# Substitutions in a minibinder against a LAMTOR2 homolog

The target was the arthropod Ragulator complex protein LAMTOR2 homolog: MLKPRALVDILNQANTGGVRSSLLLNQDGVLLAFSGAVNREFKDARVKSAIASTVWNAYERTGRAAFNESGLNTLLIENDEGVCVVTKVSSLLLCLFADEGVGFGILKAKAEIIAKYLEEPLQKVSAC

The starting binder had 83 residues: DRALRLFARAFRALPPGAGIPRVIAEYELADGSTLFARARRRPGSRRIRSQLARIPPDAPYSMEELEELFEREFGSYEEEVPQ

Folding the sequences together gives this model.
């Protein structure tokens, strides 16, 4: 059985240094877990996950069309609310949303650390 | 040139209401190299610029160095979206 509190606790660790929210979703855009300093409504997180999955899927298809045997590792997205990183963890997507001015290098590095922390809990979920 | 056009098209197709002036995508290629594809458009502009930067296998890089590679790399493409 999935332990949502464990995932949320790990996601919460990302919410420092200008990162406002952290999302874990499947590739269809279904929100599985989220955490944020302004964690007000599930609806806002669902909109963010839908946008992130849409961009991810478009770029995954484009990479397959452009290159033979390529794998999409990371997306870095700038928008009017700030910056976002999307990266793959197991079969899921981890998204961090950060304030304007947080550098892509810092955001990418944080996403990699959080993804590493998620590996063990996600193995337990996939094993069931 | 073909890859640059494909990435420009992917960026163009993103919802304009999402306010996305820039996307950078990181791919791992079959030969172990890392490829970055950047597409960008200033708010209010119809011009999309698509660029690629390739890092050889096991070569170190930083995001700051990537900016230089995009500006001097091989293969840059611009496209103007219709109204």
């Amino acid at each position: 059985m999935l332990k949502p509190r464990a995932l949320v606790d790990i996601l919460n660790q990302a919410n420092t240094g200008g990162v406002r929210s952290s999302l874990l979703l499947n590739q269809d855009g279904v929100l599985l877990a989220f955490s944020g300093a302004v964690n007000r409504e599930f609806k806002d997180a669902r909109v963010k996950s839908a946008i992130a999955s849409t961009v991810w899927n478009a770029y995954e298809r484009t990479g397959r069309a452009a290159f033979n045997e390529s794998g999409l590792n990371t997306l870095l997205i700038e928008n009017d609310e700030g910056v976002c990183v999307v990266t793959k963890v197991s079969s899921l997507l981890l998204c961090l949303f950060a304030d304007e001015g947080v550098g892509f290098g810092i955001l990418k590095a944080k996403a990699e650390i959080i993804a590493k922390y998620l590996e063990e809990p996600l193995q337990k979920v996939s094993a069931c | 040139d073909r890859a640059l056009r494909l990435f420009a098209r992917a960026f163009r197709a993103l919802p304009p209401g999402a306010g996305i002036p820039r996307v950078i995508a990181e791919y791992e290629l079959a030969d172990g190299s890392t490829l970055f594809a950047r597409a960008r458009r200033r708010p209010g502009s119809r011009r999309i610029r698509s660029q690629l930067a390739r890092i050889p296998p096991d070569a170190p890089y930083s995001m700051e160095e990537l900016e230089e590679l995009f500006e001097r790399e091989f293969g840059s493409y611009e496209e103007e979206v219709p109204q």

The site combined an exposed strand, target G71 to E78, with helices on either side. Binder strand 1 paired with this strand through backbone hydrogen bonds. On one side, binder helix 1 lay against the helix and loop bearing target Y59, T62, A66 and F67; on the other, binder helix 2 approached target F104 and G105.

All structures and binding changes described here were predicted by computation, not observed. Each mutant was made from, and compared with, the best design up to that point, called the parent.

1. A25E replaced a strand 1 alanine that rested against target Y59. The mutant was predicted to bind worse. The glutamate still touched Y59, so the loss may have reflected the cost of partly burying a charge beside an aromatic ring.

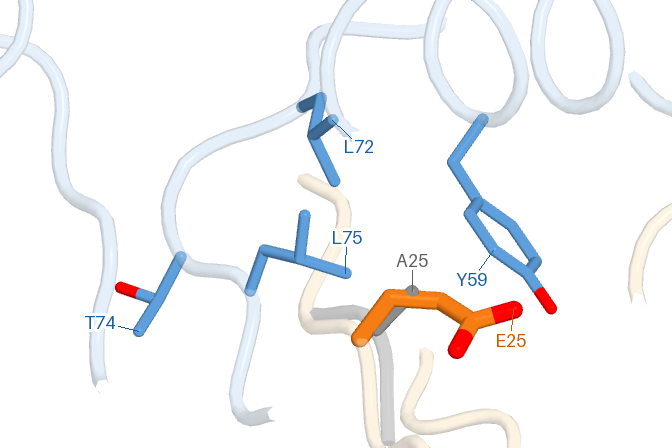
A25E beside target Y59 and L75, with the old side chain gray, the new one orange and target residues blue. Only one of the repeated predictions is pictured each time, with dashes for its possible hydrogen bonds; the text counts only contacts that most of the models share.

2. R22A and Y27F altered strand 1, where the arginine formed a salt bridge with target E78 and the tyrosine lay among target Y59, G63, G71 and L72, hydrogen-bonding to the Y59 backbone. In short, predicted binding was about unchanged. A22 kept the backbone bond to E78, and F27 kept most ring contacts. Neither the salt bridge nor the hydroxyl appeared essential.

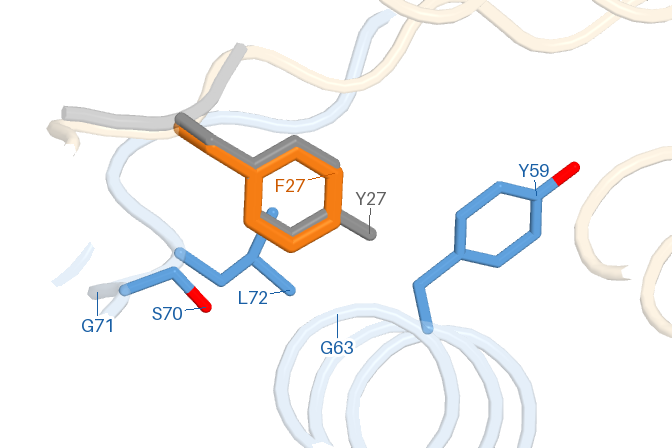
Y27F among target Y59, G63, G71 and L72.

3. A3L and Y27W enlarged a helix 1 alanine touching target F67 and the tyrosine bonded to target Y59. The mutant underperformed the parent in the model. L3 added contact with target A66, while W27 reached F67 but lost the hydrogen bond. Since phenylalanine had also lacked that bond, excess bulk at one or both positions was the likelier cause.

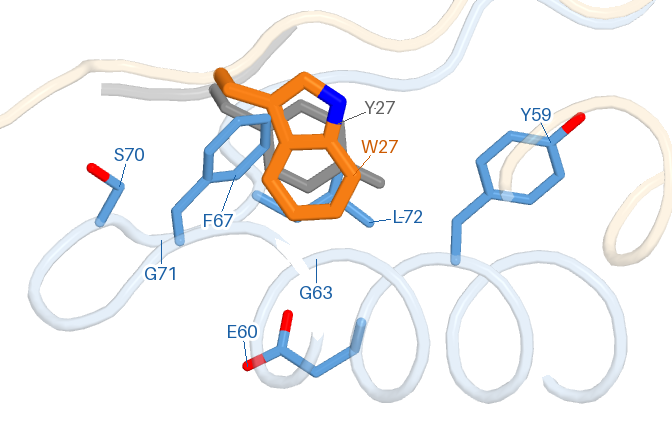
Y27W with target Y59, G63, F67 and L72.

4. A10I and I24V changed a helix 1 contact with target T62 and a strand 1 contact with target L76 and F104. The computed result was a loss of binding. I10 extended to target A58 and Y59, whereas the shorter V24 no longer reached F104. Either crowding under the helix or poorer cover of F104 could have been responsible.

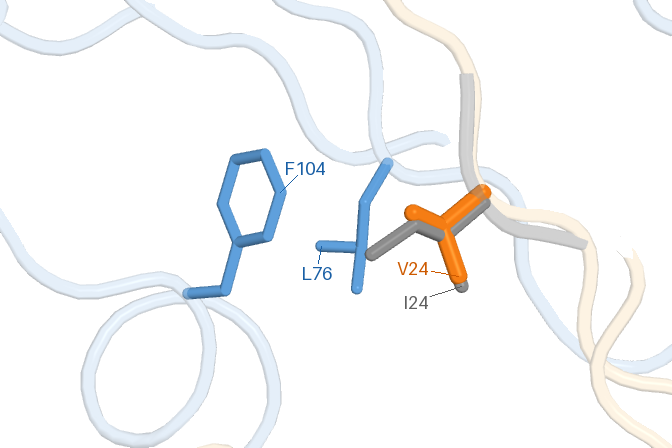
I24V next to target L76 and F104.

5. A39Q lengthened a strand 2 residue that only grazed target Y59. For predicted binding, it was inconsequential. The glutamine leaned on Y59 and hydrogen-bonded to it, but such a bond may only repay the cost of displacing water.

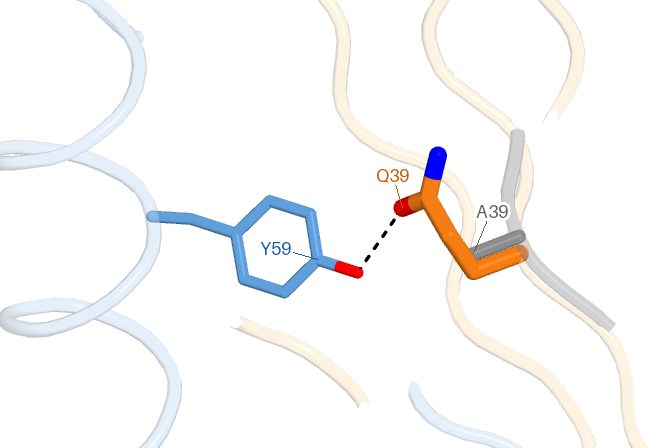
A39Q beside target Y59.

6. E28Q and L35Y replaced a strand 1 residue paired with the target G71 backbone and a strand 2 leucine against target F67. Modelled binding was judged equivalent to the parent's. Both interactions survived, suggesting that the charge at position 28 was dispensable and that position 35 had room for a ring.

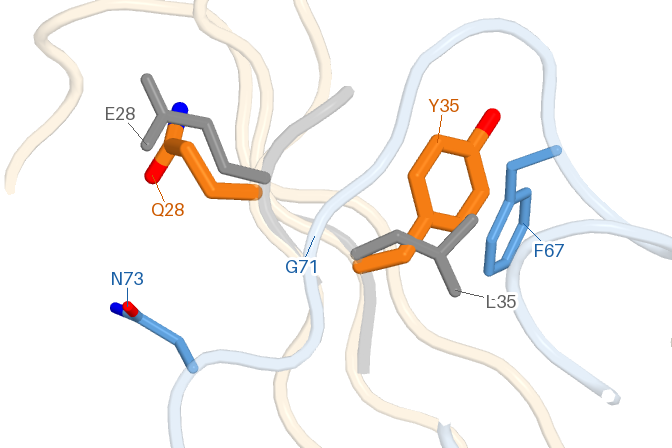
E28Q and L35Y with target F67, G71 and N73.

7. L14W enlarged a loop residue in contact with target V55. This mutant was expected to bind less well. The tryptophan kept V55 and reached target I51, while binder M63 lost contact with target F104. The large ring may have disturbed the seating of the binder.

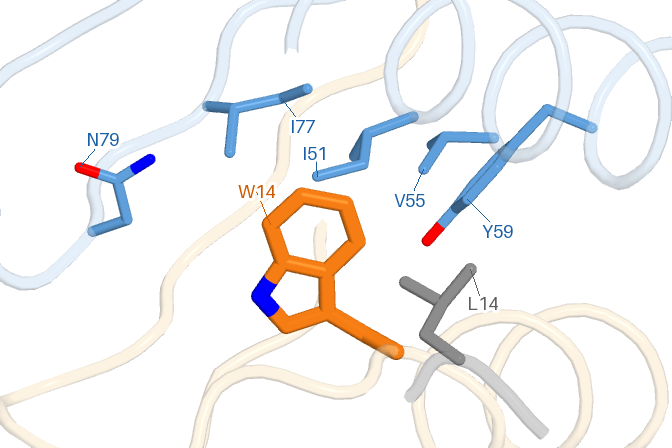
L14W near target I51, V55 and Y59.

8. V23I and E28T changed a strand 1 valine lying against target Y59 and I77 and the glutamate paired with target G71. The prediction was better binding, and the mutant became the parent. I23 kept both neighbors, and T28 retained the backbone pairing while adding a hydrogen bond to target N73. Binder M63 also exchanged target F104 for L76. Fuller packing, the new bond and threonine's preference for strands were all plausible contributors, but neither substitution was tested alone.

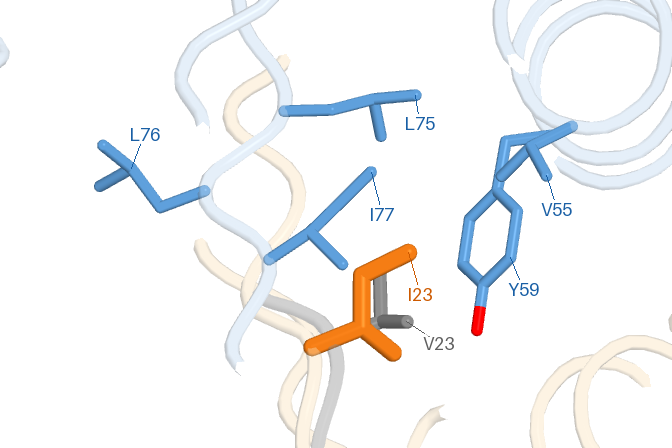
V23I among target V55, Y59 and I77.

9. M63E replaced the helix 2 methionine that now covered target L76, G105 and K108. The mutant fell short of its parent in predicted binding. The glutamate merely skimmed target G103 to G105, and binder R22 and I24 lost contact with target F104. This largely nonpolar patch apparently suited methionine better than a carboxylate, despite the nearby lysine.

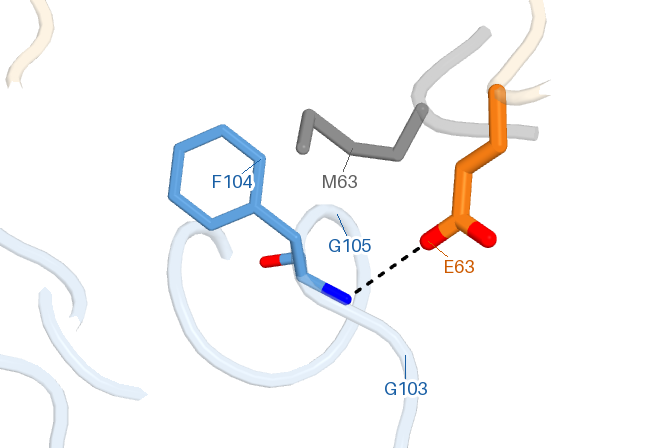
M63E near target G103, F104 and G105, with the old binder laid onto the new pose.

10. R2K and F7S altered helix 1, where the arginine bonded to the target A65 backbone and the phenylalanine nestled among target Y59, T62, A66 and F67. The calculation indicated a loss of binding. Both new side chains made only marginal contact. Removal of the ring probably left a hydrophobic gap, although the lost arginine bond may also have mattered.

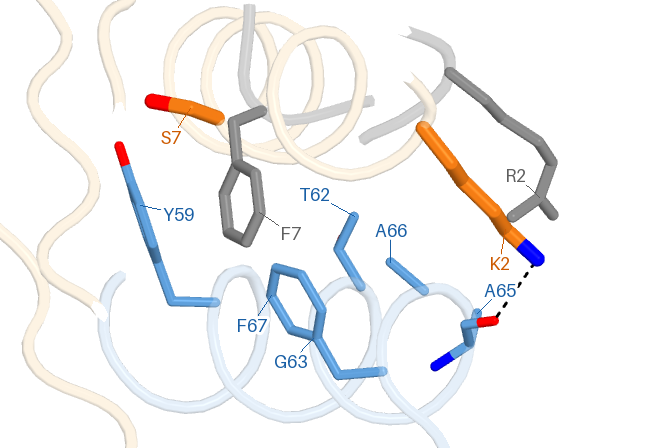
F7S and R2K with target Y59, T62, A65 and F67.

11. R22V and E26N replaced strand 1 residues that formed salt bridges with target E78 and K108, respectively. The pair was harmful to predicted binding. Backbone pairing persisted, but both bridges disappeared, and binder M63 withdrew from target L76 and K108. The tolerance of R22A in mutant 2 pointed toward position 26, without isolating it.

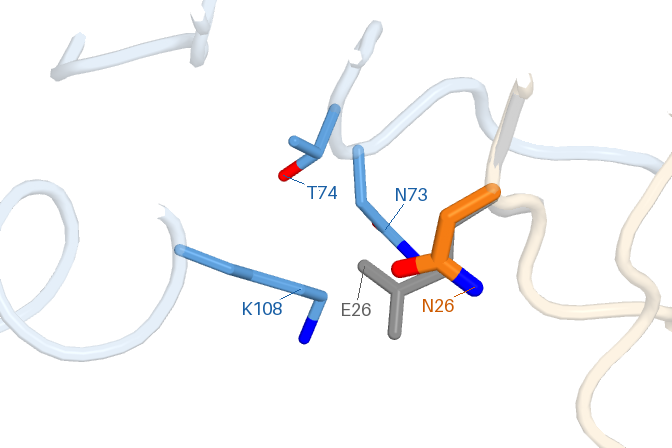
E26N beside target N73, T74 and K108.

12. A3R and A39Q replaced one alanine against target F67 and another at the fringe of target Y59. Computed binding was judged comparable to the parent's. R3 bonded to the target A66 backbone, and Q39 again bonded to Y59. These added polar contacts seemed to offer little over contact with water.

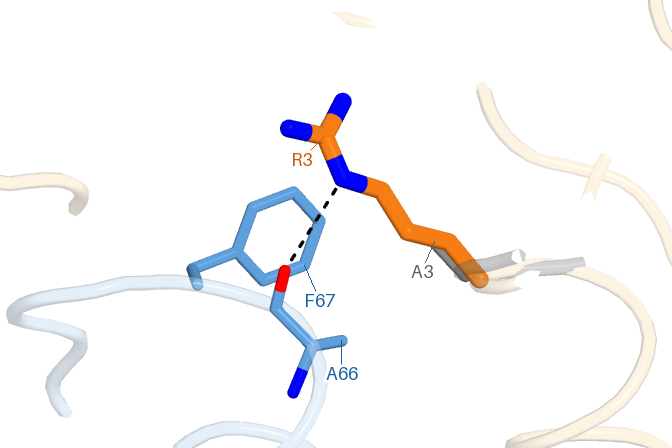
A3R next to target A66 and F67.

13. E67M changed a glutamate in binder helix 2 that lightly brushed target F104. The mutant was predicted to bind more weakly. The methionine found no lasting partner on the target, and binder M63 lost contact with target L76. The effect may have been indirect; the contacts did not clearly explain it.

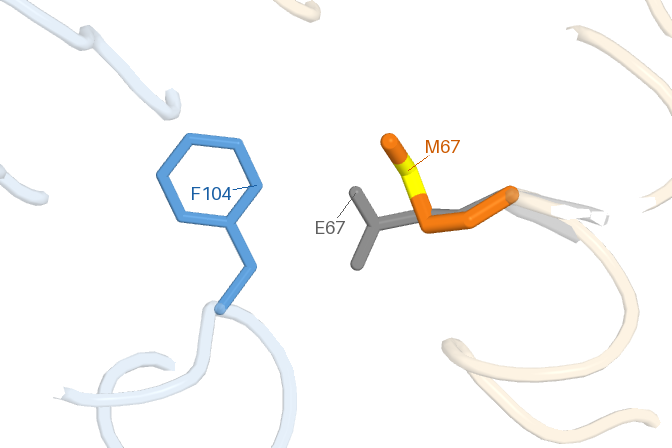
E67M near target F104.

14. P21R replaced the proline at the start of strand 1, which lay against target E78 and N79. Better binding was predicted, and this mutant became the parent. R21 made a backbone hydrogen bond with E78 and salt bridges with target E78 and D80. In the preceding binder loop, A18 engaged target I51 and N79, and G19 bonded to the D80 backbone. Proline lacks an amide hydrogen, so its replacement probably let the strand pairing extend, perhaps helped by the complementary charge.

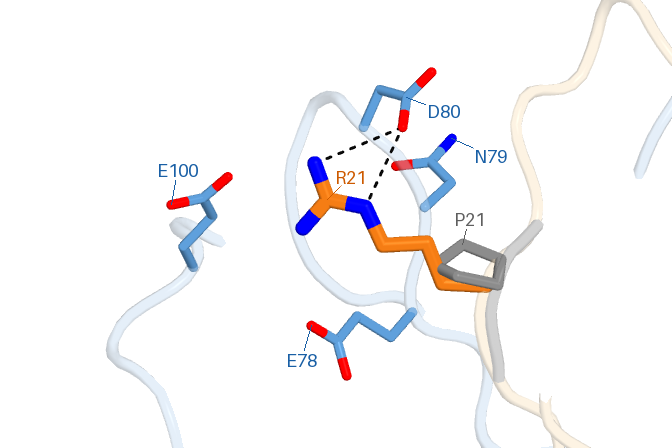
P21R with target E78, N79 and D80.

15. A3E and E26R changed the alanine against target F67 and the glutamate bridged to target K108. The mutant underperformed the parent in modelled binding. E3 added contact with target A66, while R26 kept its backbone bonds but placed a positive charge near K108. Loss of the attraction to K108 would fit both this result and mutant 11, although neither separated it from a second substitution.

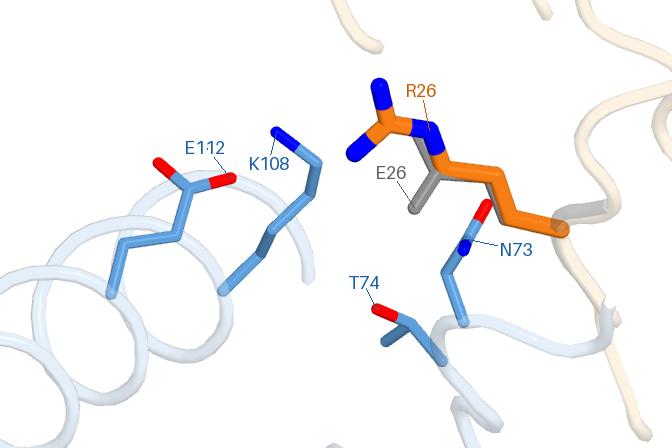
E26R near target N73, T74 and K108.

16. L14Y and R22H replaced the loop leucine on target V55 and the arginine touching target E78 and F104. The predicted outcome was a loss of binding. Y14 left V55 and scarcely reached target A58, and binder P15 and A18 lost their hold on the target. H22 kept F104 but gave up the salt bridge. Since that bridge had seemed dispensable and L14W had also fared poorly, an ill-fitting ring in the loop was the likelier cause.

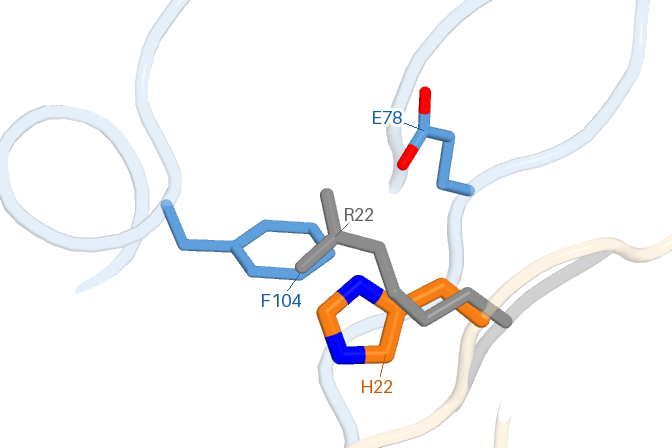
R22H with target E78 and F104.

17. A39T revisited the strand 2 alanine at the edge of target Y59. It made little difference to computed binding. Threonine hydrogen-bonded to Y59 as glutamine had, reinforcing the inference that a bond here was worth little.

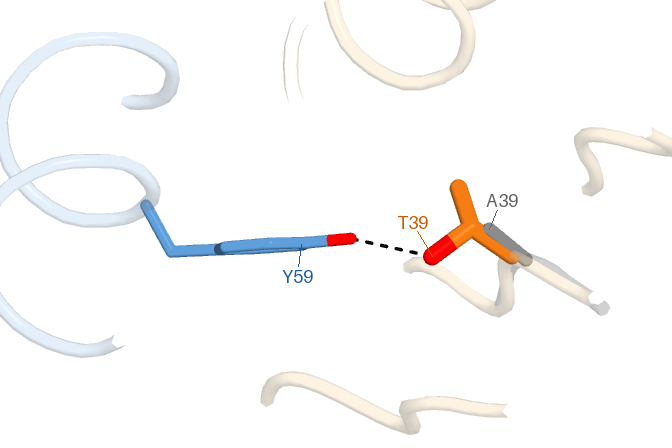
A39T beside target Y59.

18. R2W and R21N replaced the arginine bonded to target A65 and the one bridged to target E78 and D80. Predicted binding was judged about equal to the parent's. W2 lay against target A65 and A66, while N21 kept the backbone bond to E78 and hydrogen-bonded to D80. Backbone pairing thus seemed more important than charge at position 21, unless the tryptophan had offset a loss.

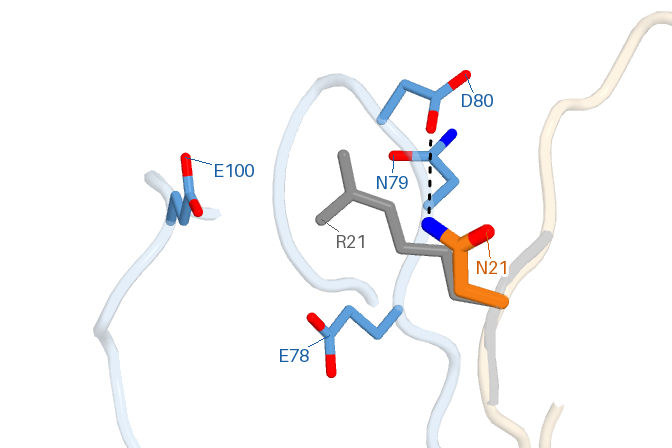
R21N with target E78, N79 and D80.

19. Y27P and L29G replaced the strand 1 tyrosine that engaged target Y59, G63, G71 and L72 and the leucine against target F67. The mutant was predicted to bind far worse. Neither new residue made more than glancing contact. The pair removed substantial hydrophobic surface and, because proline and glycine both suit strands poorly, probably also weakened the pairing strand.

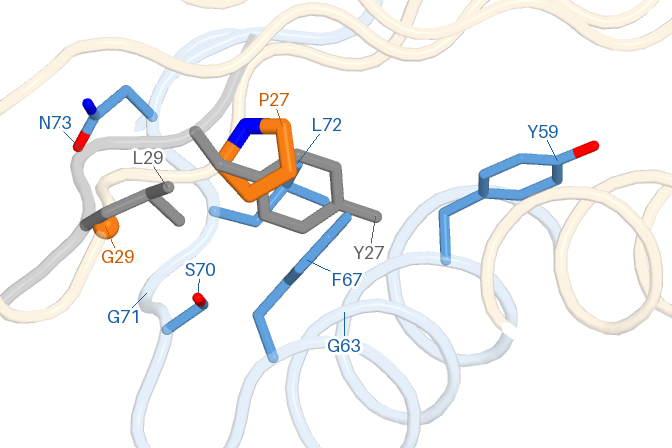
Y27P and L29G with target Y59, F67, G71 and L72.

The best design overall was mutant 14, carrying P21R, V23I and E28T: DRALRLFARAFRALPPGAGIRRIIAEYTLADGSTLFARARRRPGSRRIRSQLARIPPDAPYSMEELEELFEREFGSYEEEVPQ

It was predicted to bind far better than the starting binder, and its interface was modelled with confidence.

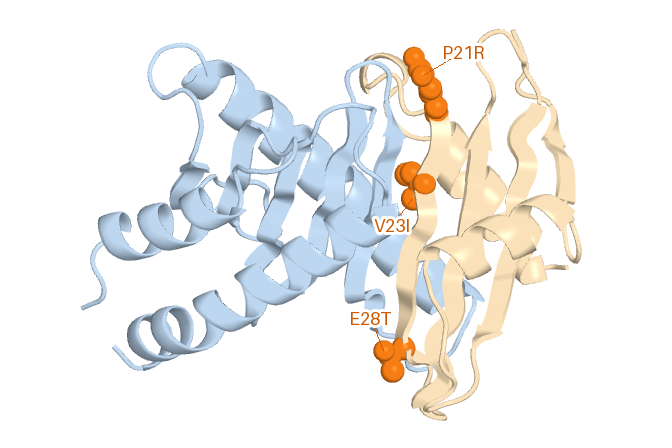
The final complex, with the target pale blue, the binder pale orange and the substituted side chains R21, I23 and T28 as orange spheres.

Taken together, the predictions favored a binder whose residues 21 to 28 formed a regular strand paired with target G71 to E78, with the preceding loop reaching target N79 and D80. Position 21 appeared to need a residue capable of backbone pairing, such as arginine or asparagine. Isoleucine at 23 and threonine at 28 were favored as a pair, and glutamate was preferred at 26, opposite target K108.

They also favored closely fitted hydrophobic side chains on both sides of that strand. Toward target V55, Y59 and F67, these were binder F7, L14, a small A25, tyrosine or phenylalanine at 27, and L29. Toward target L76 and F104, they were binder I24 and M63, with E67 best retained nearby. Of these preferences, only those at 14, 25, 63 and 67 were supported by single substitutions.

The changes to avoid were a carboxylate at binder position 25 or 63, a large ring at 14 and, on the evidence of paired substitutions, a positive charge at 26, tryptophan at 27, shorter side chains at 7 or 24, and proline or glycine within the pairing strand. Extra hydrogen bonds from positions 3 and 39 brought no predicted gain.